Nanobody substitutions against the protease Prp

The target is the ribosomal processing cysteine protease Prp, from Bacteria candidate phyla.

Target sequence: MVEVFFPRPVGTRLRLKVTGHARADTKGKDPVCAAVSALVQIFLGGMEREVQATVEGIFEEGLCDVQVAVKPSRQAEFTAISRVFRFGFEKLAQDYPSHIRIVN

Starting nanobody, numbered sequentially along its chain: QVQLQESGGGLVQAGGSLRLSCAASGNTSNIYLMGWYRQAPGKERELVAGISRGGSAVYADSVKGRFTISRDNAKNTVYLQMNSLKPEDTAVYYCAVDVRKGRGSFVLSKYWGQGTQVTVSS

Modelled complex:
């Protein structure tokens, strides 16, 4: 079971925590874990590149627990991008309810 | 490419302490995570502790409260202070670093040290 913690941003900061997206498993073939991993990587990399976010924390196989922060001048963009990706994780959880759970 | 130089392993009595060190050299600018893994005979290699560039740390449950990871970013060196050692801590300990391909990427390449034996006698 993959658990995704993706709250609304508090001003210019957001904590993203994702657990249980283990290695693609015994056969290297878990499309749900691959989708979660892709969203996490695109979110974090995109935030760094597009709005000069700072990302700090633990990022390793099966555990992501990071803080993402931006300058106040980029807060509107940060919020908009966060809403798009929150929709993405919520959509995956709706489509794969036995594999993904959104946690508050 | 990153090269890792480990030191500090050895034999120690239960209840004792050891400090492991691992210095990274080469192309170190994109090191994201530094850490220690261990592998005991007949078991899979497991994460012991990891630390981010900003100092956020994670520990295996079996070592919380006894082991402390720290890092000196200027020296690209990671340390593992191991206190209150137990016979079940006996293993080969491996330094590892996760290197990003660049800004905007969280695809990581992992580099491993050669390992250092830690033996805790009763």
């Amino acid at each position: 079971m993959v658990e995704v913690f993706f709250p609304r941003p508090v001003g210019t900061r957001l904590r993203l925590k994702v657990t249980g997206h283990a290695r693609a498993d015994t056969k290297g073939k878990d499309p749900v874990c691959a989708a979660v991993s892709a969203l996490v990587q695109i979110f974090l990399g995109g935030m760094e590149r597009e709005v000069q976010a700072t990302v700090e924390g633990i990022f390793e196989e099966g555990l992501c627990d990071v803080q993402v922060a931006v300058k106040p001048s980029r807060q509107a963009e940060f919020t908009a991008i966060s809403r798009v990706f929150r929709f993405g994780f919520e959509k995956l959880a709706q489509d794969y309810p036995s594999h993904i759970r959104i946690v508050n | 490419q990153v090269q890792l130089q480990e030191s500090g392993g050895g034999l120690v009595q239960a209840g004792g302490s050891l400090r492991l060190s691992c210095a990274a050299s080469g192309n170190t600018s994109n090191i994201y995570l530094m850490g220690w893994y261990r592998q005991a005979p007949g078991k899979e290699r497991e994460l012991v502790a990891g630390i981010s560039r900003g100092g956020s740390a994670v520990y295996a449950d079996s070592v919380k409260g006894r082991f402390t990871i720290s890092r000196d970013n200027a020296k690209n060196t990671v340390y593992l202070q191991m206190n209150s050692l137990k016979p079940e801590d006996t293993a080969v300990y491996y330094c590892a670093v996760d290197v990003r391909k660049g800004r905007g990427s969280f695809v990581l390449s992992k580099y491993w040290g050669q390992g250092t034996q830690v033996t805790v006698s009763s």

All structures and binding effects described here are computed predictions, and none has been measured.

Q: The binder's A57, in CDR2, only grazes the target's I58. What does A57->G do?

A: The prediction is essentially unchanged, and the starting design stays. Glycine grazes I58 too, while the binder's S56 loses its contact with target G57. The alanine methyl group seems to contribute little.

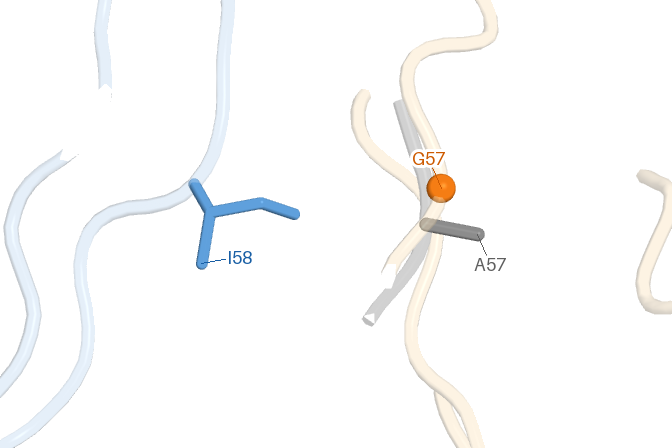
A57->G beside target I58, with the old side chain in gray, the new one in orange and target residues in blue. Each close-up shows one of several predicted models, with close polar atoms joined by dashes; the description keeps to bonds found in a majority of the models.

Q: In CDR3, the binder's F106 lies against target L44, G45, E48, V55 and F59, and its backbone hydrogen-bonds to Q41. How does F106->L fare?

A: The variant is far less likely to bind, by the model, and is dropped. It has no reliably predicted placement on the target. Leucine is still hydrophobic, but probably cannot fill the space between helix and strand as a broad ring does.

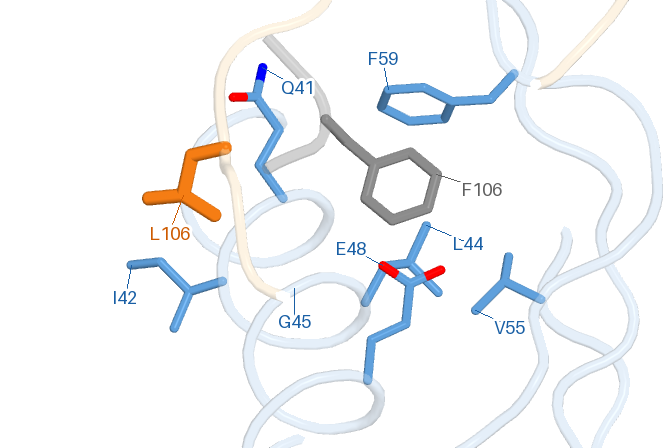
F106->L with target Q41, L44, G45, E48, V55 and F59.

Q: The binder's L33, in CDR1, rests against target E60. What follows from L33->Q?

A: The modelled interaction gets stronger, making this the best design so far. Glutamine packs against target F59 and E60 and hydrogen-bonds to E60 and the F59 backbone. A polar group with this reach likely suits the strand and its acidic side chain better than leucine does.

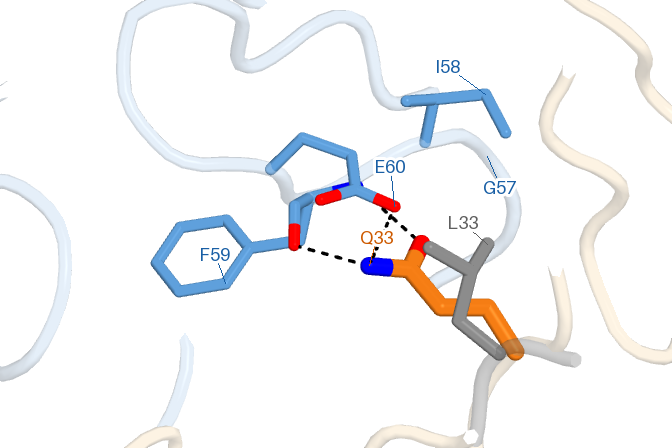
L33->Q with target G57, I58, F59 and E60.

Q: The binder's D98, in CDR3, sits near another negative charge, target E60. What is the effect of D98->H?

A: It comes out about level with the best design so far, so D98 stays. Histidine removes the pairing of like charges but only brushes target F59 and E60, and the binder's Q33 shifts its packing from F59 to I58. Any repulsion may be mild, or its relief offset by that shift.

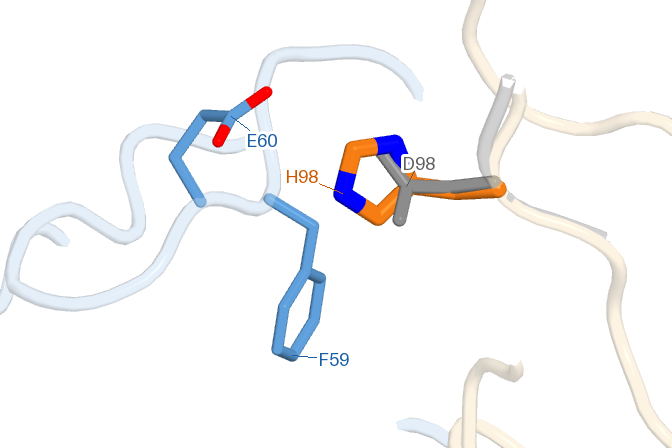
D98->H near target F59 and E60.

Q: V58, in the binder's CDR2, contacts target I58 and L63. Does V58->Y change the prediction?

A: Hardly at all, and valine is retained. Tyrosine meets the same residues, so its extra bulk appears to add little. In CDR3, a backbone hydrogen bond to target Q41 is gained while hydrogen bonds to E48 are lost.

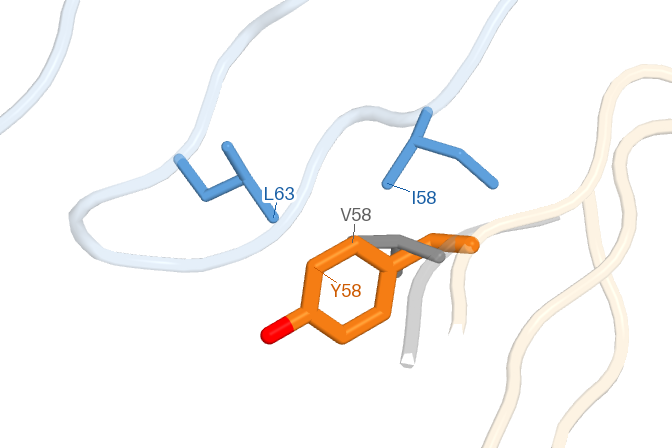
V58->Y beside target I58 and L63.

Q: The binder's S105, in CDR3, makes only glancing contact with G45 and E48 on the target's helix. What happens with S105->R?

A: This substitution is expected to help, and it is carried forward with Q33. Arginine lies against target Q41, and the binder's F106 gains a backbone-to-backbone hydrogen bond with that residue, although binder G104 loses its bond to target E48. The longer side chain may settle the loop against the helix around Q41.

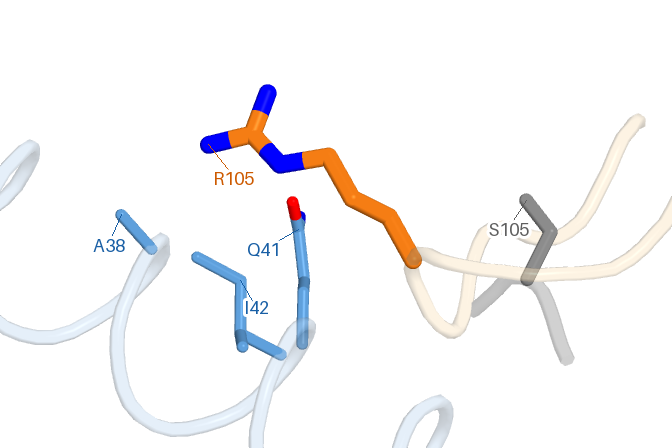
S105->R with target A38, Q41 and I42.

Q: In CDR1, the binder's Y32 touches target G57 and hydrogen-bonds to its backbone. How does Y32->F compare with the best design so far?

A: It comes out ahead in the prediction and joins Q33 and R105. The hydrogen bond is gone, but the ring now lies along target V55, E56, G57 and I58, and the binder's S52 also reaches I58. Shedding the hydroxyl probably lets the ring fit more snugly along the strand.

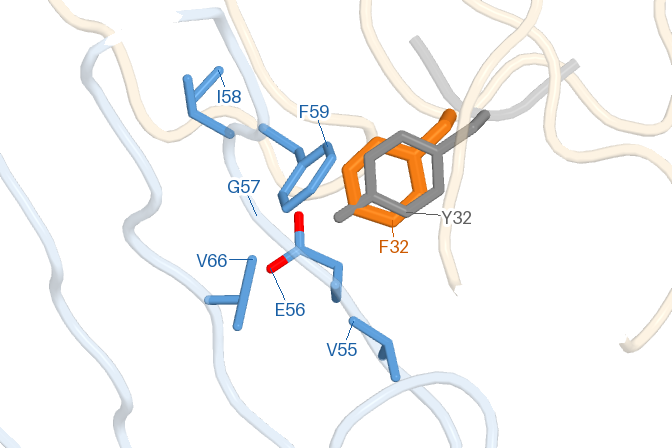
Y32->F with target V55, E56, G57, I58, F59 and V66.

Q: In the best design so far, CDR3 residue R103 just skims target G45, E48 and R49. What does R103->H do?

A: Predicted binding stays about the same, and arginine remains. Histidine makes no consistent contact with the target, which suggests that this side chain matters little in the current loop arrangement.

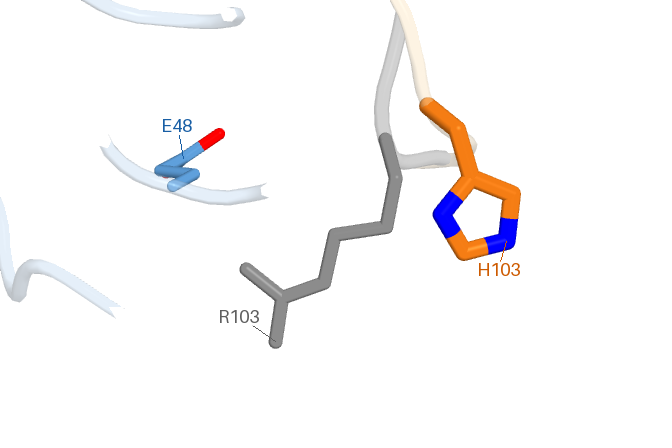
R103->H near target E48.

Q: The binder's G104, also in CDR3, lightly touches target G45. What comes of G104->N?

A: The modelled interaction gets weaker, so glycine stays. Asparagine reaches target R49, but the binder's R105 loses its packing and a hydrogen bond at target Q41, and F106 loses its backbone bond there. The loop may need glycine's small size or flexibility to sit against the helix.

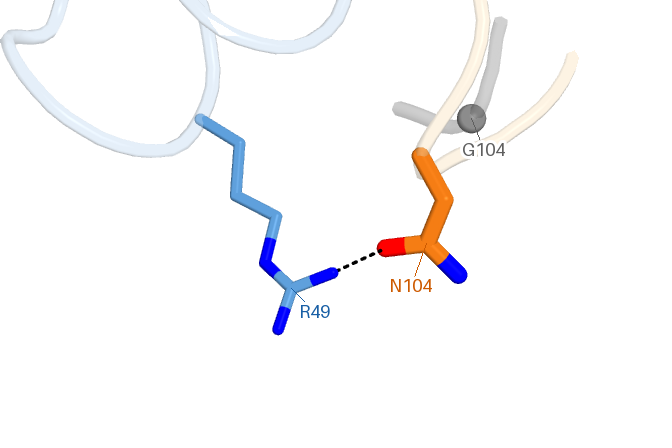
G104->N beside target R49.

Q: G104->L puts a hydrophobic side chain at the same binder position, next to target G45. How does it fare?

A: It is expected to hurt and is not kept. Leucine also contacts target R49, while the binder's V107 comes away from Q41. Since polar and nonpolar replacements both cost contact with Q41, the loss of glycine itself is the likely cause.

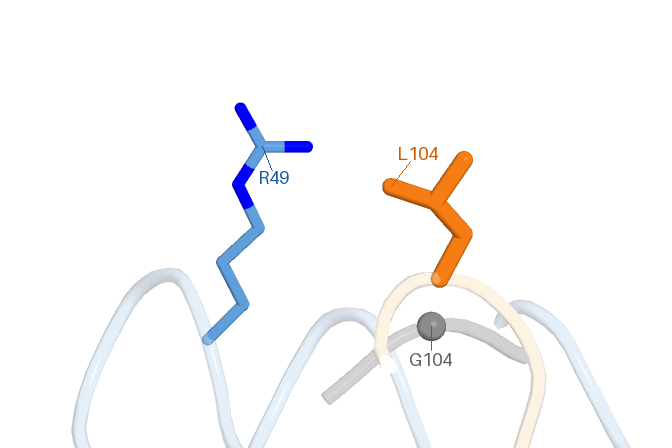
G104->L beside target R49.

Q: The binder's F106 now nestles among target Q41, L44, E48, V55 and F59, with its backbone bonded to that of Q41. What does F106->Y do?

A: The variant comes out behind in the prediction, and phenylalanine stays. Tyrosine keeps most of the packing and adds target G45, but loses F59 and the backbone bond, while binder V107 loses Q41. Accommodating a hydroxyl in this largely nonpolar site probably displaces the ring.

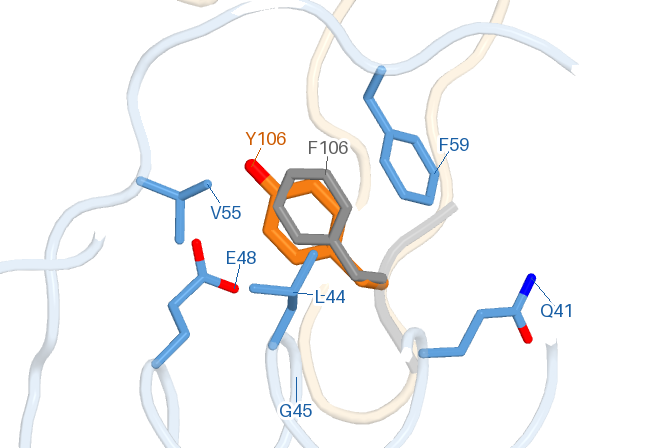
F106->Y with target Q41, L44, G45, E48, V55 and F59.

Q: L108, in the binder's CDR3, leans on target F59. What is the effect of L108->I?

A: The modelled interaction gets much weaker, so leucine is kept. Isoleucine still contacts F59, but packing is lost between binder Q33 and target F59, binder S52 and target I58, and binder R105 and target Q41. The local contact does not explain so large a drop, though branching nearer the backbone might shift the whole binder.

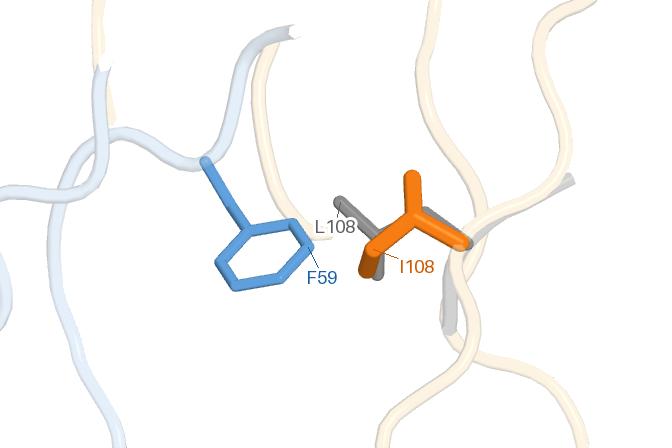
L108->I beside target F59.

Q: The binder's I51, in CDR2, has only marginal contact with target I58. What happens with I51->P?

A: By the model, this variant is far less likely to bind, and it is set aside. No dependable bound arrangement emerges. Proline restricts the backbone and lacks an amide hydrogen, so it may distort the strand leading into CDR2.

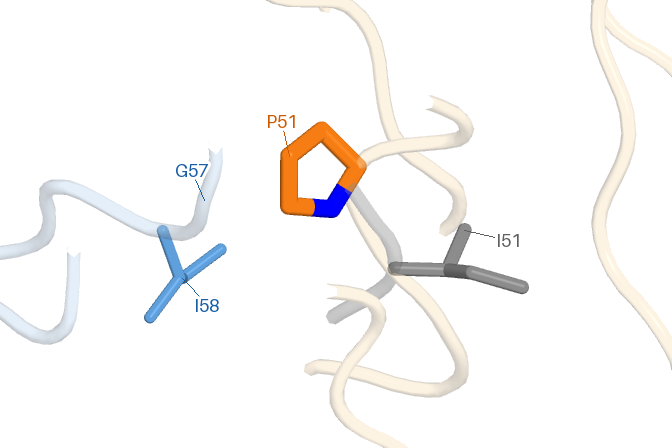
I51->P near target G57 and I58.

Q: In CDR1, the binder's Q33 packs against target I58 and F59 and hydrogen-bonds to E60 and the F59 backbone. How does Q33->N, with one methylene fewer, compare?

A: It falls far behind in the prediction, and glutamine stays. Asparagine keeps the hydrogen bonds and the I58 contact but no longer packs against F59, which the binder's F32 now touches. These modest changes leave the size of the loss unexplained. Perhaps the shorter side chain can make its bonds only by straining the loop.

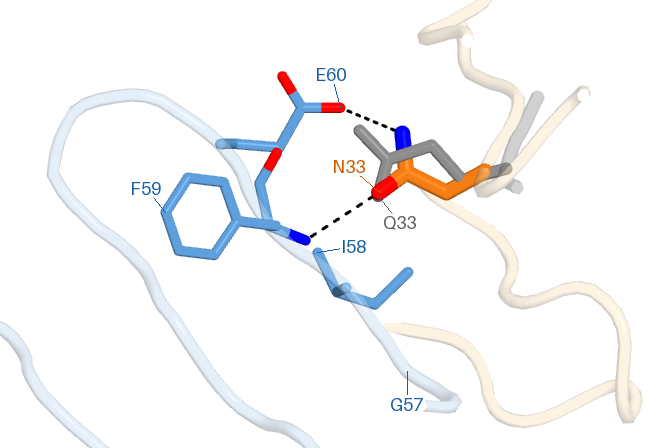
Q33->N with target G57, I58, F59 and E60.

Q: G104->E brings a negative charge to the binder position that grazes G45, near R49, on the target's helix. What is the result?

A: The model makes binding less likely, so glycine is retained. Glutamate only brushes G45 and R49, forming no salt bridge, and the binder's V107 loses its contact with target Q41. As with asparagine and leucine, a side chain here seems to unsettle the loop.

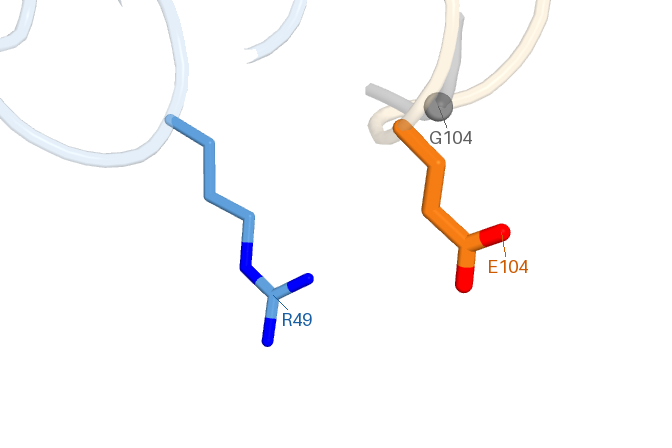
G104->E beside target R49.

Q: F106->N places a small amide where the binder's ring meets target Q41, L44, E48, V55 and F59. How does this variant do?

A: The substitution is expected to hurt greatly and is not adopted. Asparagine has only a faint contact with target G45, and the binder's R105 and V107 both let go of Q41. Together with the leucine and tyrosine variants, this suggests that the phenyl ring anchors this stretch of CDR3.

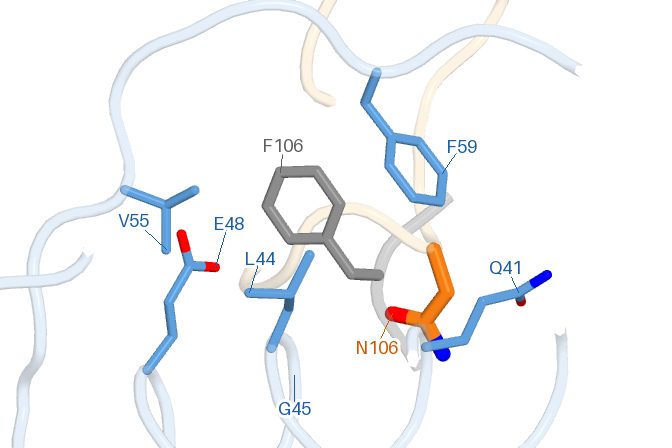
F106->N with target Q41, L44, G45, E48, V55 and F59.

The best design overall combines L33->Q, S105->R and Y32->F. It comes out far ahead of the starting nanobody in the prediction, with a confidently modelled interface.

Final sequence: QVQLQESGGGLVQAGGSLRLSCAASGNTSNIFQMGWYRQAPGKERELVAGISRGGSAVYADSVKGRFTISRDNAKNTVYLQMNSLKPEDTAVYYCAVDVRKGRGRFVLSKYWGQGTQVTVSS

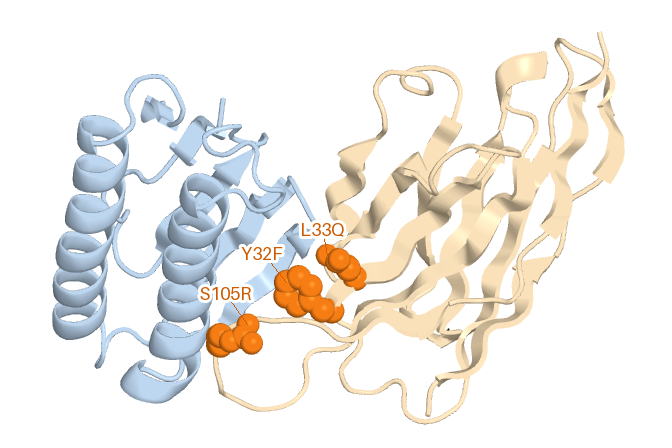
The whole final complex, with the target in pale blue, the binder in pale orange and the side chains that differ from the start as orange spheres.

The predictions favor a binder that holds both the target's helix and the strand beside it. In CDR3, that means phenylalanine at 106 between the two, arginine at 105 and valine at 107 against target Q41, glycine at 104, and leucine at 108 against target F59. In CDR1, they favor phenylalanine at 32 along target V55 to I58, and glutamine at 33, polar enough to hydrogen-bond and long enough to pack against F59.

The modelled interface also supplies partners for the target's glutamates, though no variant tests them. Binder S52 and the G54 backbone hydrogen-bond to E56, binder R100 forms a salt bridge with E48, and binder Y37 and K110 engage E60.

The substitutions tried at binder positions 57, 58, 98 and 103 make little predicted difference. What the predictions disfavor is a side chain at 104, proline at 51, a smaller or more polar residue at 106, and even such close replacements as asparagine at 33 or isoleucine at 108.